# Editing a nanobody against a CPCC domain protein

Our target is a cysteine-rich CPCC domain-containing protein from Bacillota.

Target sequence: MKKYRCLCCGNLTLATRAEYDICPVCFWEDDAYLMLDGDEMRFLYYEQKPLPEDLLNLHSGANHGLTLKEGQQNYKAFGACEKEMIPHVRKPKPFEKS

Starting nanobody, numbered sequentially along the chain: QLQLVESGGGLVQAGGSMRLSCAASGTESIPMMGWHRQAPGKQRELVARIVGGVPYYDDSVKGRFTISRDNTKNTVYLQMNSLKVEDTAVYYCAAATVYYSDGEPEYKRYWGQGTQVTVSS

Predicted starting complex, target first:
Amino acid sequence: MKKYRCLCCGNLTLATRAEYDICPVCFWEDDAYLMLDGDEMRFLYYEQKPLPEDLLNLHSGANHGLTLKEGQQNYKAFGACEKEMIPHVRKPKPFEKS
Amino acid sequence: QLQLVESGGGLVQAGGSMRLSCAASGTESIPMMGWHRQAPGKQRELVARIVGGVPYYDDSVKGRFTISRDNTKNTVYLQMNSLKVEDTAVYYCAAATVYYSDGEPEYKRYWGQGTQVTVSS
Repeated sequence: MKKYRCLCCGNLTLATRAEYDICPVCFWEDDAYLMLDGDEMRFLYYEQKPLPEDLLNLHSGANHGLTLKEGQQNYKAFGACEKEMIPHVRKPKPFEKS
Repeated sequence: QLQLVESGGGLVQAGGSMRLSCAASGTESIPMMGWHRQAPGKQRELVARIVGGVPYYDDSVKGRFTISRDNTKNTVYLQMNSLKVEDTAVYYCAAATVYYSDGEPEYKRYWGQGTQVTVSS
């Protein structure tokens, strides 16, 4: 069964794409708004690294208006997409890393 | 397994008010409950959520909608005031449960069936 990479922390934690699934590692909600400001071509960007700069700068309503870039910076700094989510996250499992 | 039962939708005139309810059944811990909506021809979008007791609102509803939660009943409410025609949509209850595997949290997303809210001018 295919797992999808969380765009915030980079781990293969999501069962679905663009359906607000919650990453257990960083608590980022996989916001459909970020995915659907276009057509299915945005899904192709999620399979590539590095992510495009215009995607990184979109604001996510599901994540308190954070940009994806801000979520990534937060994860690097304190281990979650937002400070309030620190009590709700876990470390990535080996099979979730690539 | 979690089930979400929504109630409270219907028809209302612009400027009016409506309250939605969503009761969660099950024994799982539910750290997150909220509401999304989907208007015809549009994508499902976040309206409001509560995570760890902290509410969040989409900019389009701030000041008009209030989300609240009764933890003893695992029920989330959405009070919608000053309704606009643009608020017309199917409103979906959303929840995320947590369970622990080897002491580590895992989350699962659940959706309600949706309730129609129609705001007439």

Every structure and every verdict on binding here comes from prediction, not measurement.

## 1. R109→H

We begin in the binder's CDR3, where R109 hydrogen-bonds to the backbone of target Y20, rests against target I22 and forms a salt bridge with target E29. Histidine here is computed to be strongly unfavorable. No reliable complex emerges, probably because a short, mostly neutral ring cannot do those jobs.

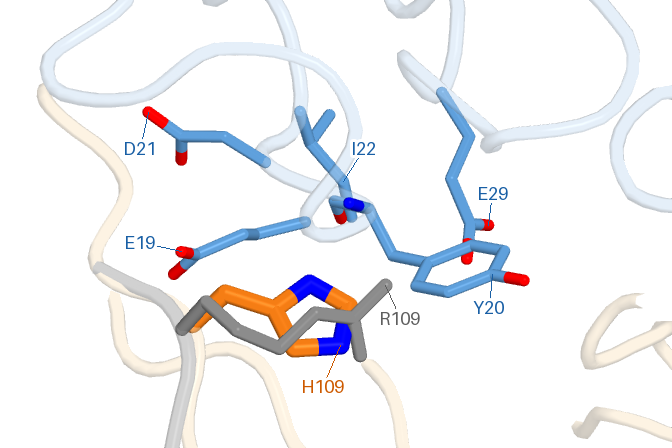
R109→H beside target Y20, I22 and E29, with the old side chain gray, the new one orange and target residues blue. Here and below, any dashes link polar atoms that lie close in one sampled model; the discussion ignores those that don't recur across predictions.

## 2. R109→Y

Now tyrosine takes the same arginine's place. This too is computed to be highly unfavorable, and the binder's placement is uncertain. A larger ring apparently cannot replace a positive charge beside target E29.

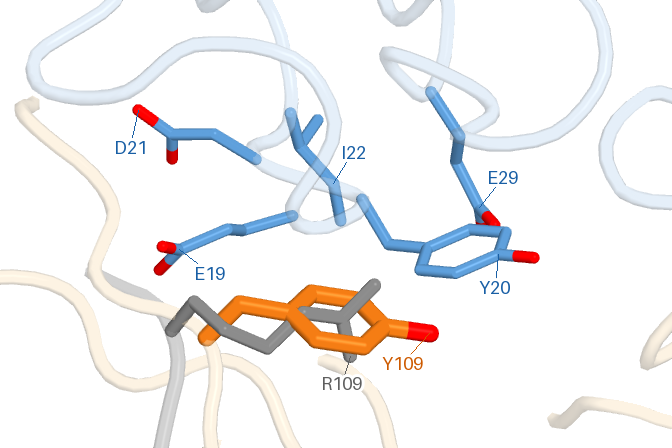
R109→Y with target Y20, I22 and E29.

## 3. R109→N

What about asparagine, a small hydrogen-bonding residue, facing target Y20 and E29? Against the start, it is computed to be unfavorable. We have no trustworthy structure, but it presumably lacks the reach and charge needed.

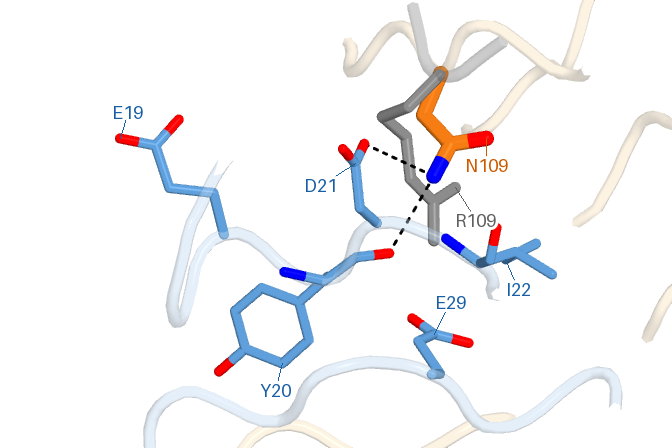
R109→N with target Y20, I22 and E29.

## 4. R49→I

Over in CDR2, binder R49 forms salt bridges with target E29 and E82. Changing it to isoleucine is computed to be unfavorable. The new side chain touches target H64, and binder L46 picks up target G61, but that packing seems a poor trade for the charge pairs.

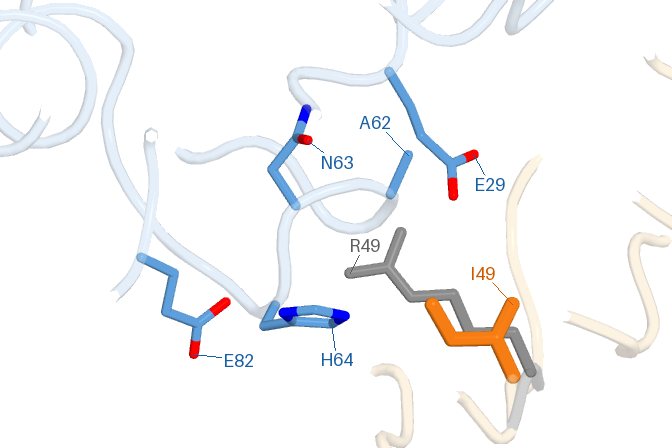
R49→I among target E29, H64 and E82.

## 5. M32→K and Y107→W

Binder M32, in CDR1, touches target I22. Binder Y107, in CDR3, lies against target I22, P24 and F27 and hydrogen-bonds to the backbone of target H88. The double mutant is computed to be very unfavorable and finds no convincing fit. A buried charge or an oversized ring could be responsible.

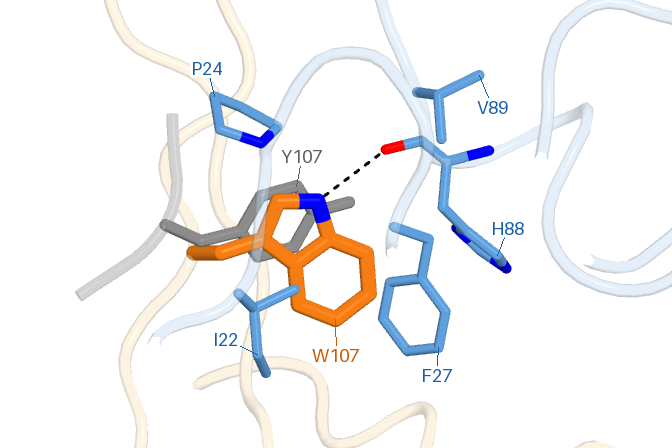
Y107→W against target I22, P24, F27 and H88.

## 6. A96→L

In the binder's CDR3, A96 only grazes target I22. Enlarging it to leucine is computed to be sharply unfavorable. The model cannot place this mutant reliably, so crowding is only our best guess.

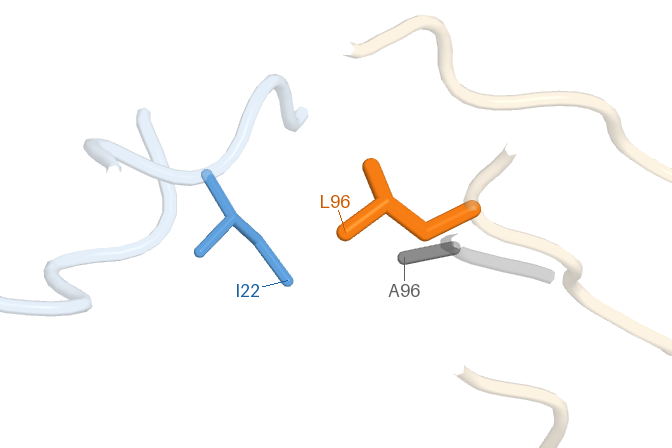
A96→L next to target I22.

## 7. E104→L

Further along CDR3, binder E104 leans on target R90. Leucine is computed to be favorable, and this mutant replaces the start as the best design so far. It touches both R90 and K93 of the target. These basic residues have long hydrocarbon stems, which plausibly suit a nonpolar neighbor.

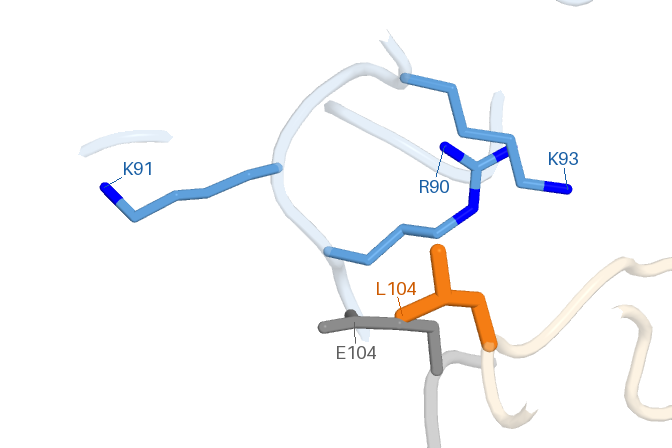
E104→L beside target R90 and K93.

## 8. V51→N and P105→Y

Binder V51, in CDR2, contacts target H88, while binder P105, in CDR3, sits against target R90 and makes a backbone hydrogen bond to it. Together the edits are computed to be strongly unfavorable, leaving no dependable structure. Losing proline may loosen the loop, or asparagine may spoil a nonpolar contact.

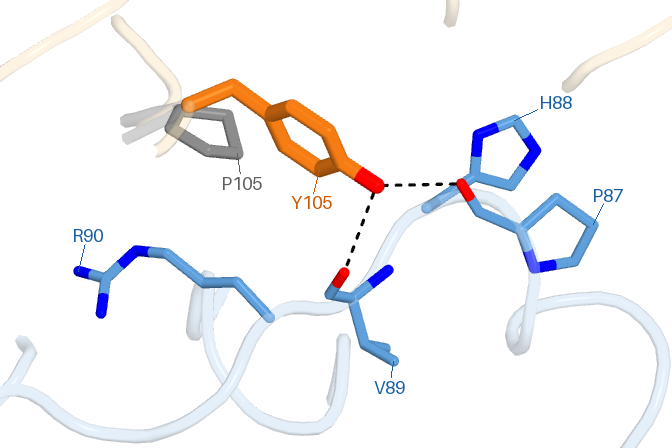
P105→Y near target H88, V89 and R90.

## 9. E106→V and R109→Y

The binder's CDR3 residue E106 pairs with target R90 and K93, although target E96 puts a like charge nearby. We replace it along with binder R109, the partner of target E29. The result is computed to be heavily unfavorable, with no credible arrangement. R109→Y was already damaging alone, so we learn little about valine.

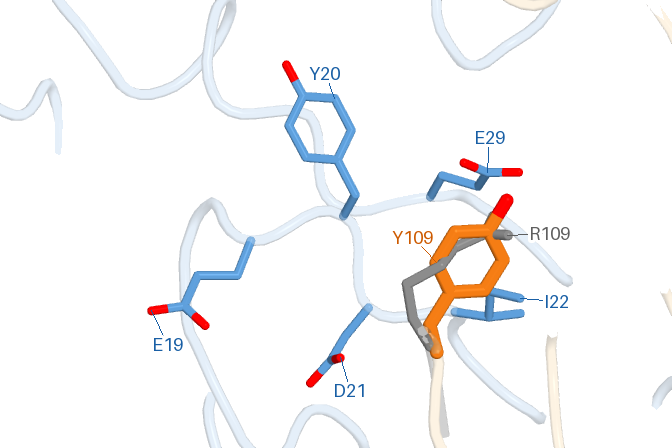
R109→Y, laid onto the earlier design's pose, with target Y20, I22 and E29.

## 10. R109→K

Suppose binder R109 becomes lysine, keeping a positive charge opposite target E29. That is computed to be unfavorable. The salt bridge and the bond to target Y20's backbone survive, but contact with target I22 goes. Arginine's broad, flat tip may fill this site better.

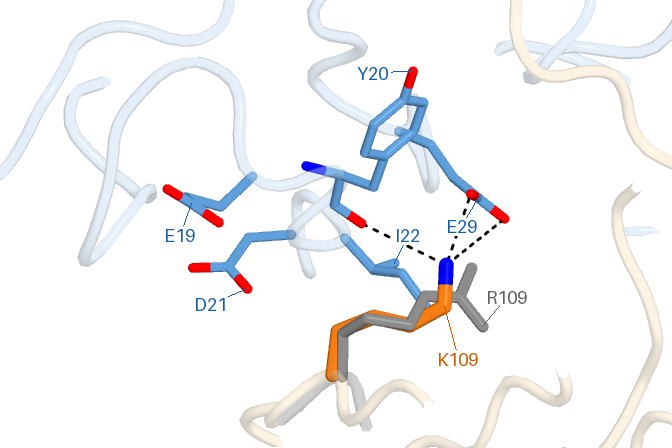
R109→K with target Y20, I22 and E29.

## 11. M32→Y and S101→D

In the best design so far, M32 touches target I22 and F27, and S101, in CDR3, just brushes target K93. This pair is computed to be favorable, and we carry both edits forward. Tyrosine keeps methionine's contacts and adds packing and a hydrogen bond with target E29, while aspartate forms a salt bridge with target K93. Either or both could explain the gain.

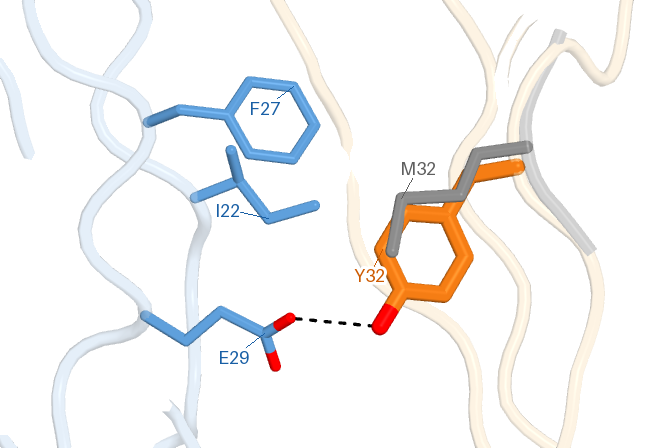
M32→Y among target I22, F27 and E29.

## 12. R109→K

On this new background, binder R109 still meets target Y20, I22 and E29. Lysine is again computed to be unfavorable, yet this time it keeps those contacts, so they don't explain the result. Elsewhere, binder V51 gains target M85, and binder H36 loses its hydrogen bond to target E29.

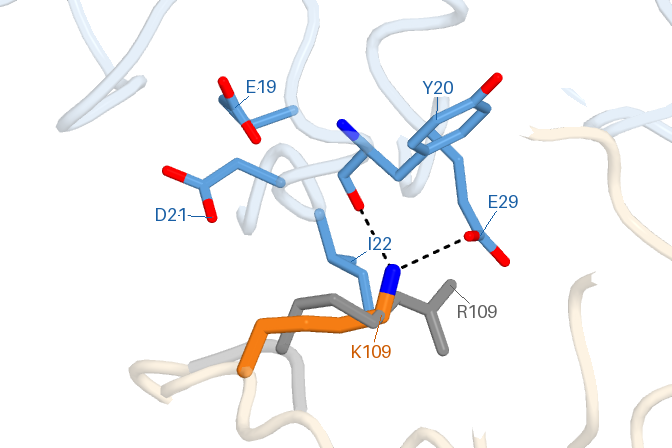
R109→K beside target Y20, I22 and E29.

## 13. Y107→N

Next, asparagine replaces binder Y107, whose ring covers target I22, P24 and F27. The mutant is computed to be unfavorable by a wide margin. Its structure is uncertain, but a small amide probably can neither cover that nonpolar patch nor reach the backbone of target H88.

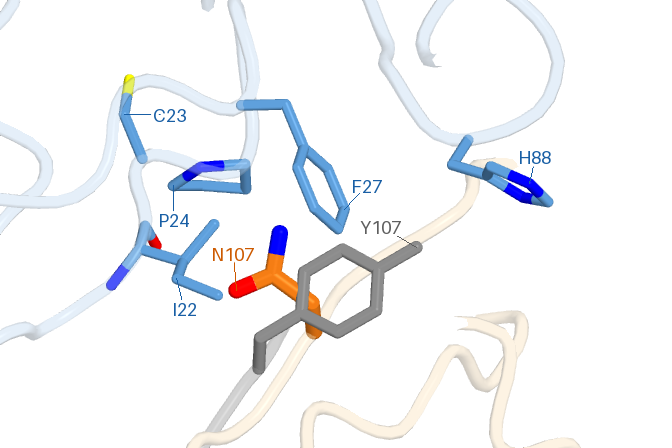
Y107→N with target I22, P24, F27 and H88.

## 14. R49→Y and R109→K

Here two binder arginines change: R49, which pairs with target E29 and E82 and touches target M85, and R109, which shares target E29. The combination is computed to be very unfavorable. Lysine preserves its predecessor's contacts, while tyrosine lies against target H64 and M85 without the salt bridges. Lysine alone cost less, which suggests that R49→Y adds its own penalty.

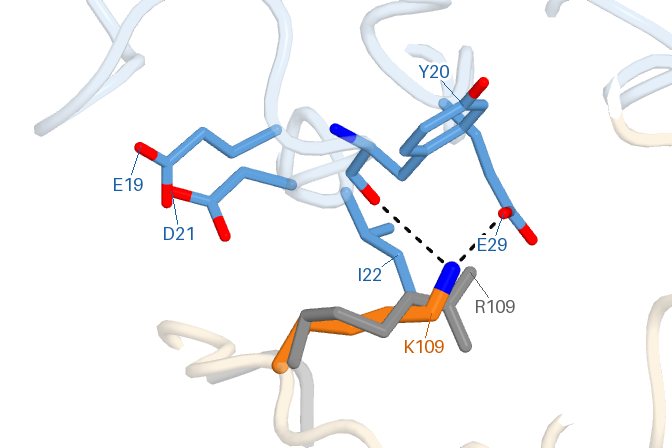
R109→K near target Y20, I22 and E29.

## 15. Y56→K and L104→Y

Binder Y56, in CDR2, touches target H64 and E84, and binder L104 touches target R90 and K93. These edits are computed to be roughly neutral together, and neither is kept. Both positions retain their partners, and lysine adds salt bridges to target E82 and E84.

Elsewhere, binder R44 gains a backbone hydrogen bond to target Y20 and binder V51 reaches target F27 and M85, while binder H36 and Q43 lose hydrogen bonds. The gains and losses may simply cancel.

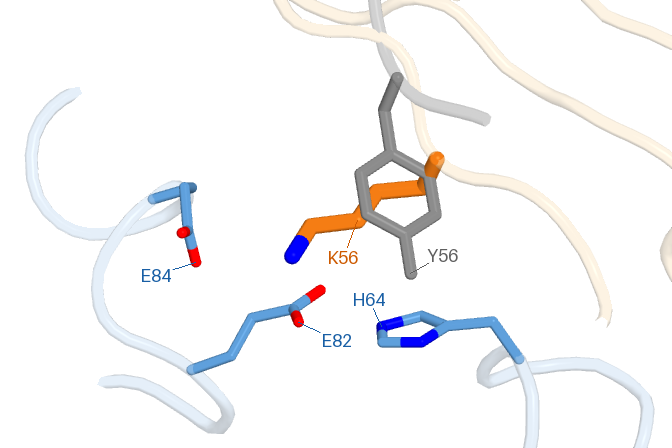
Y56→K among target H64, E82 and E84.

## 16. V51→L

We return to binder V51, beside target H88, and lengthen it to leucine. The edit is computed to be favorable and joins the best design so far. Leucine spans target F27, M85 and H88, probably filling this largely nonpolar spot better. That seems to outweigh what is lost: binder Y32's contact with target I22, binder L46's with target H64, and binder H36's hydrogen bond to target E29.

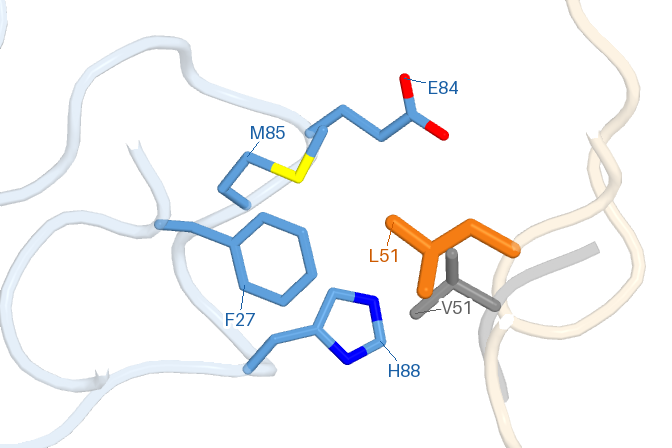
V51→L with target F27, M85 and H88.

## 17. L104→K

Binder L104 now rests on target R90. Putting lysine there is computed to be unfavorable. The contact remains, so the likely cost is a positive charge near target R90 and K93.

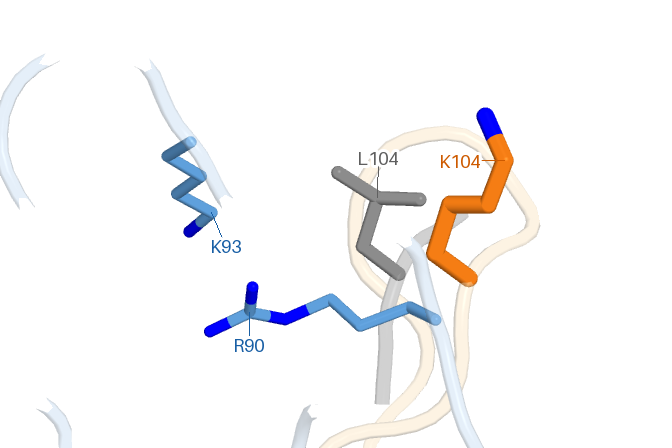
L104→K beside target R90 and K93.

## What this target wants

The best design overall carries M32→Y, V51→L, S101→D and E104→L, and is computed to be far more favorable than the start.

Its sequence: QLQLVESGGGLVQAGGSMRLSCAASGTESIPYMGWHRQAPGKQRELVARILGGVPYYDDSVKGRFTISRDNTKNTVYLQMNSLKVEDTAVYYCAAATVYYDDGLPEYKRYWGQGTQVTVSS

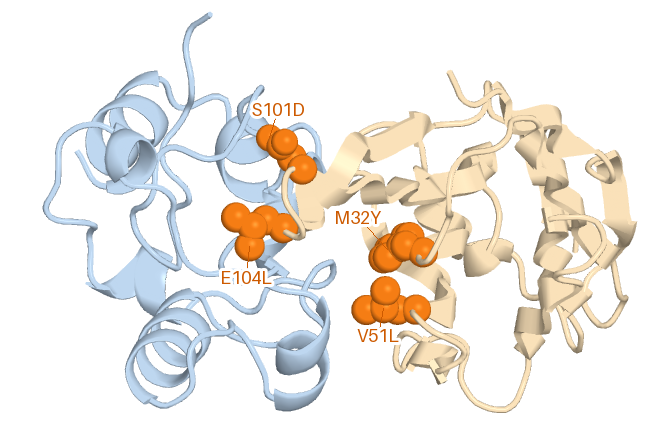
The final complex, with the target pale blue, the binder pale orange and side chains that differ from the start as orange spheres.

So what do the predictions favor? They center the interface on the binder's CDR3, with arginine at 109 for target Y20, I22 and E29, and tyrosine at 107 over target I22, P24 and F27. Toward target R90 and K93, they prefer leucine at binder position 104 to either charge tried. Binder D101, P105 and E106 also engage that patch, though none is tested alone.

Outside CDR3, they favor arginine at binder position 49 near the target's glutamates, and leucine at 51 against target F27, M85 and H88. Binder Y32 is supported only in company with D101.

They argue against replacing either key arginine, even with lysine at 109, and against shrinking binder Y107, enlarging binder A96 or placing a positive charge beside target R90.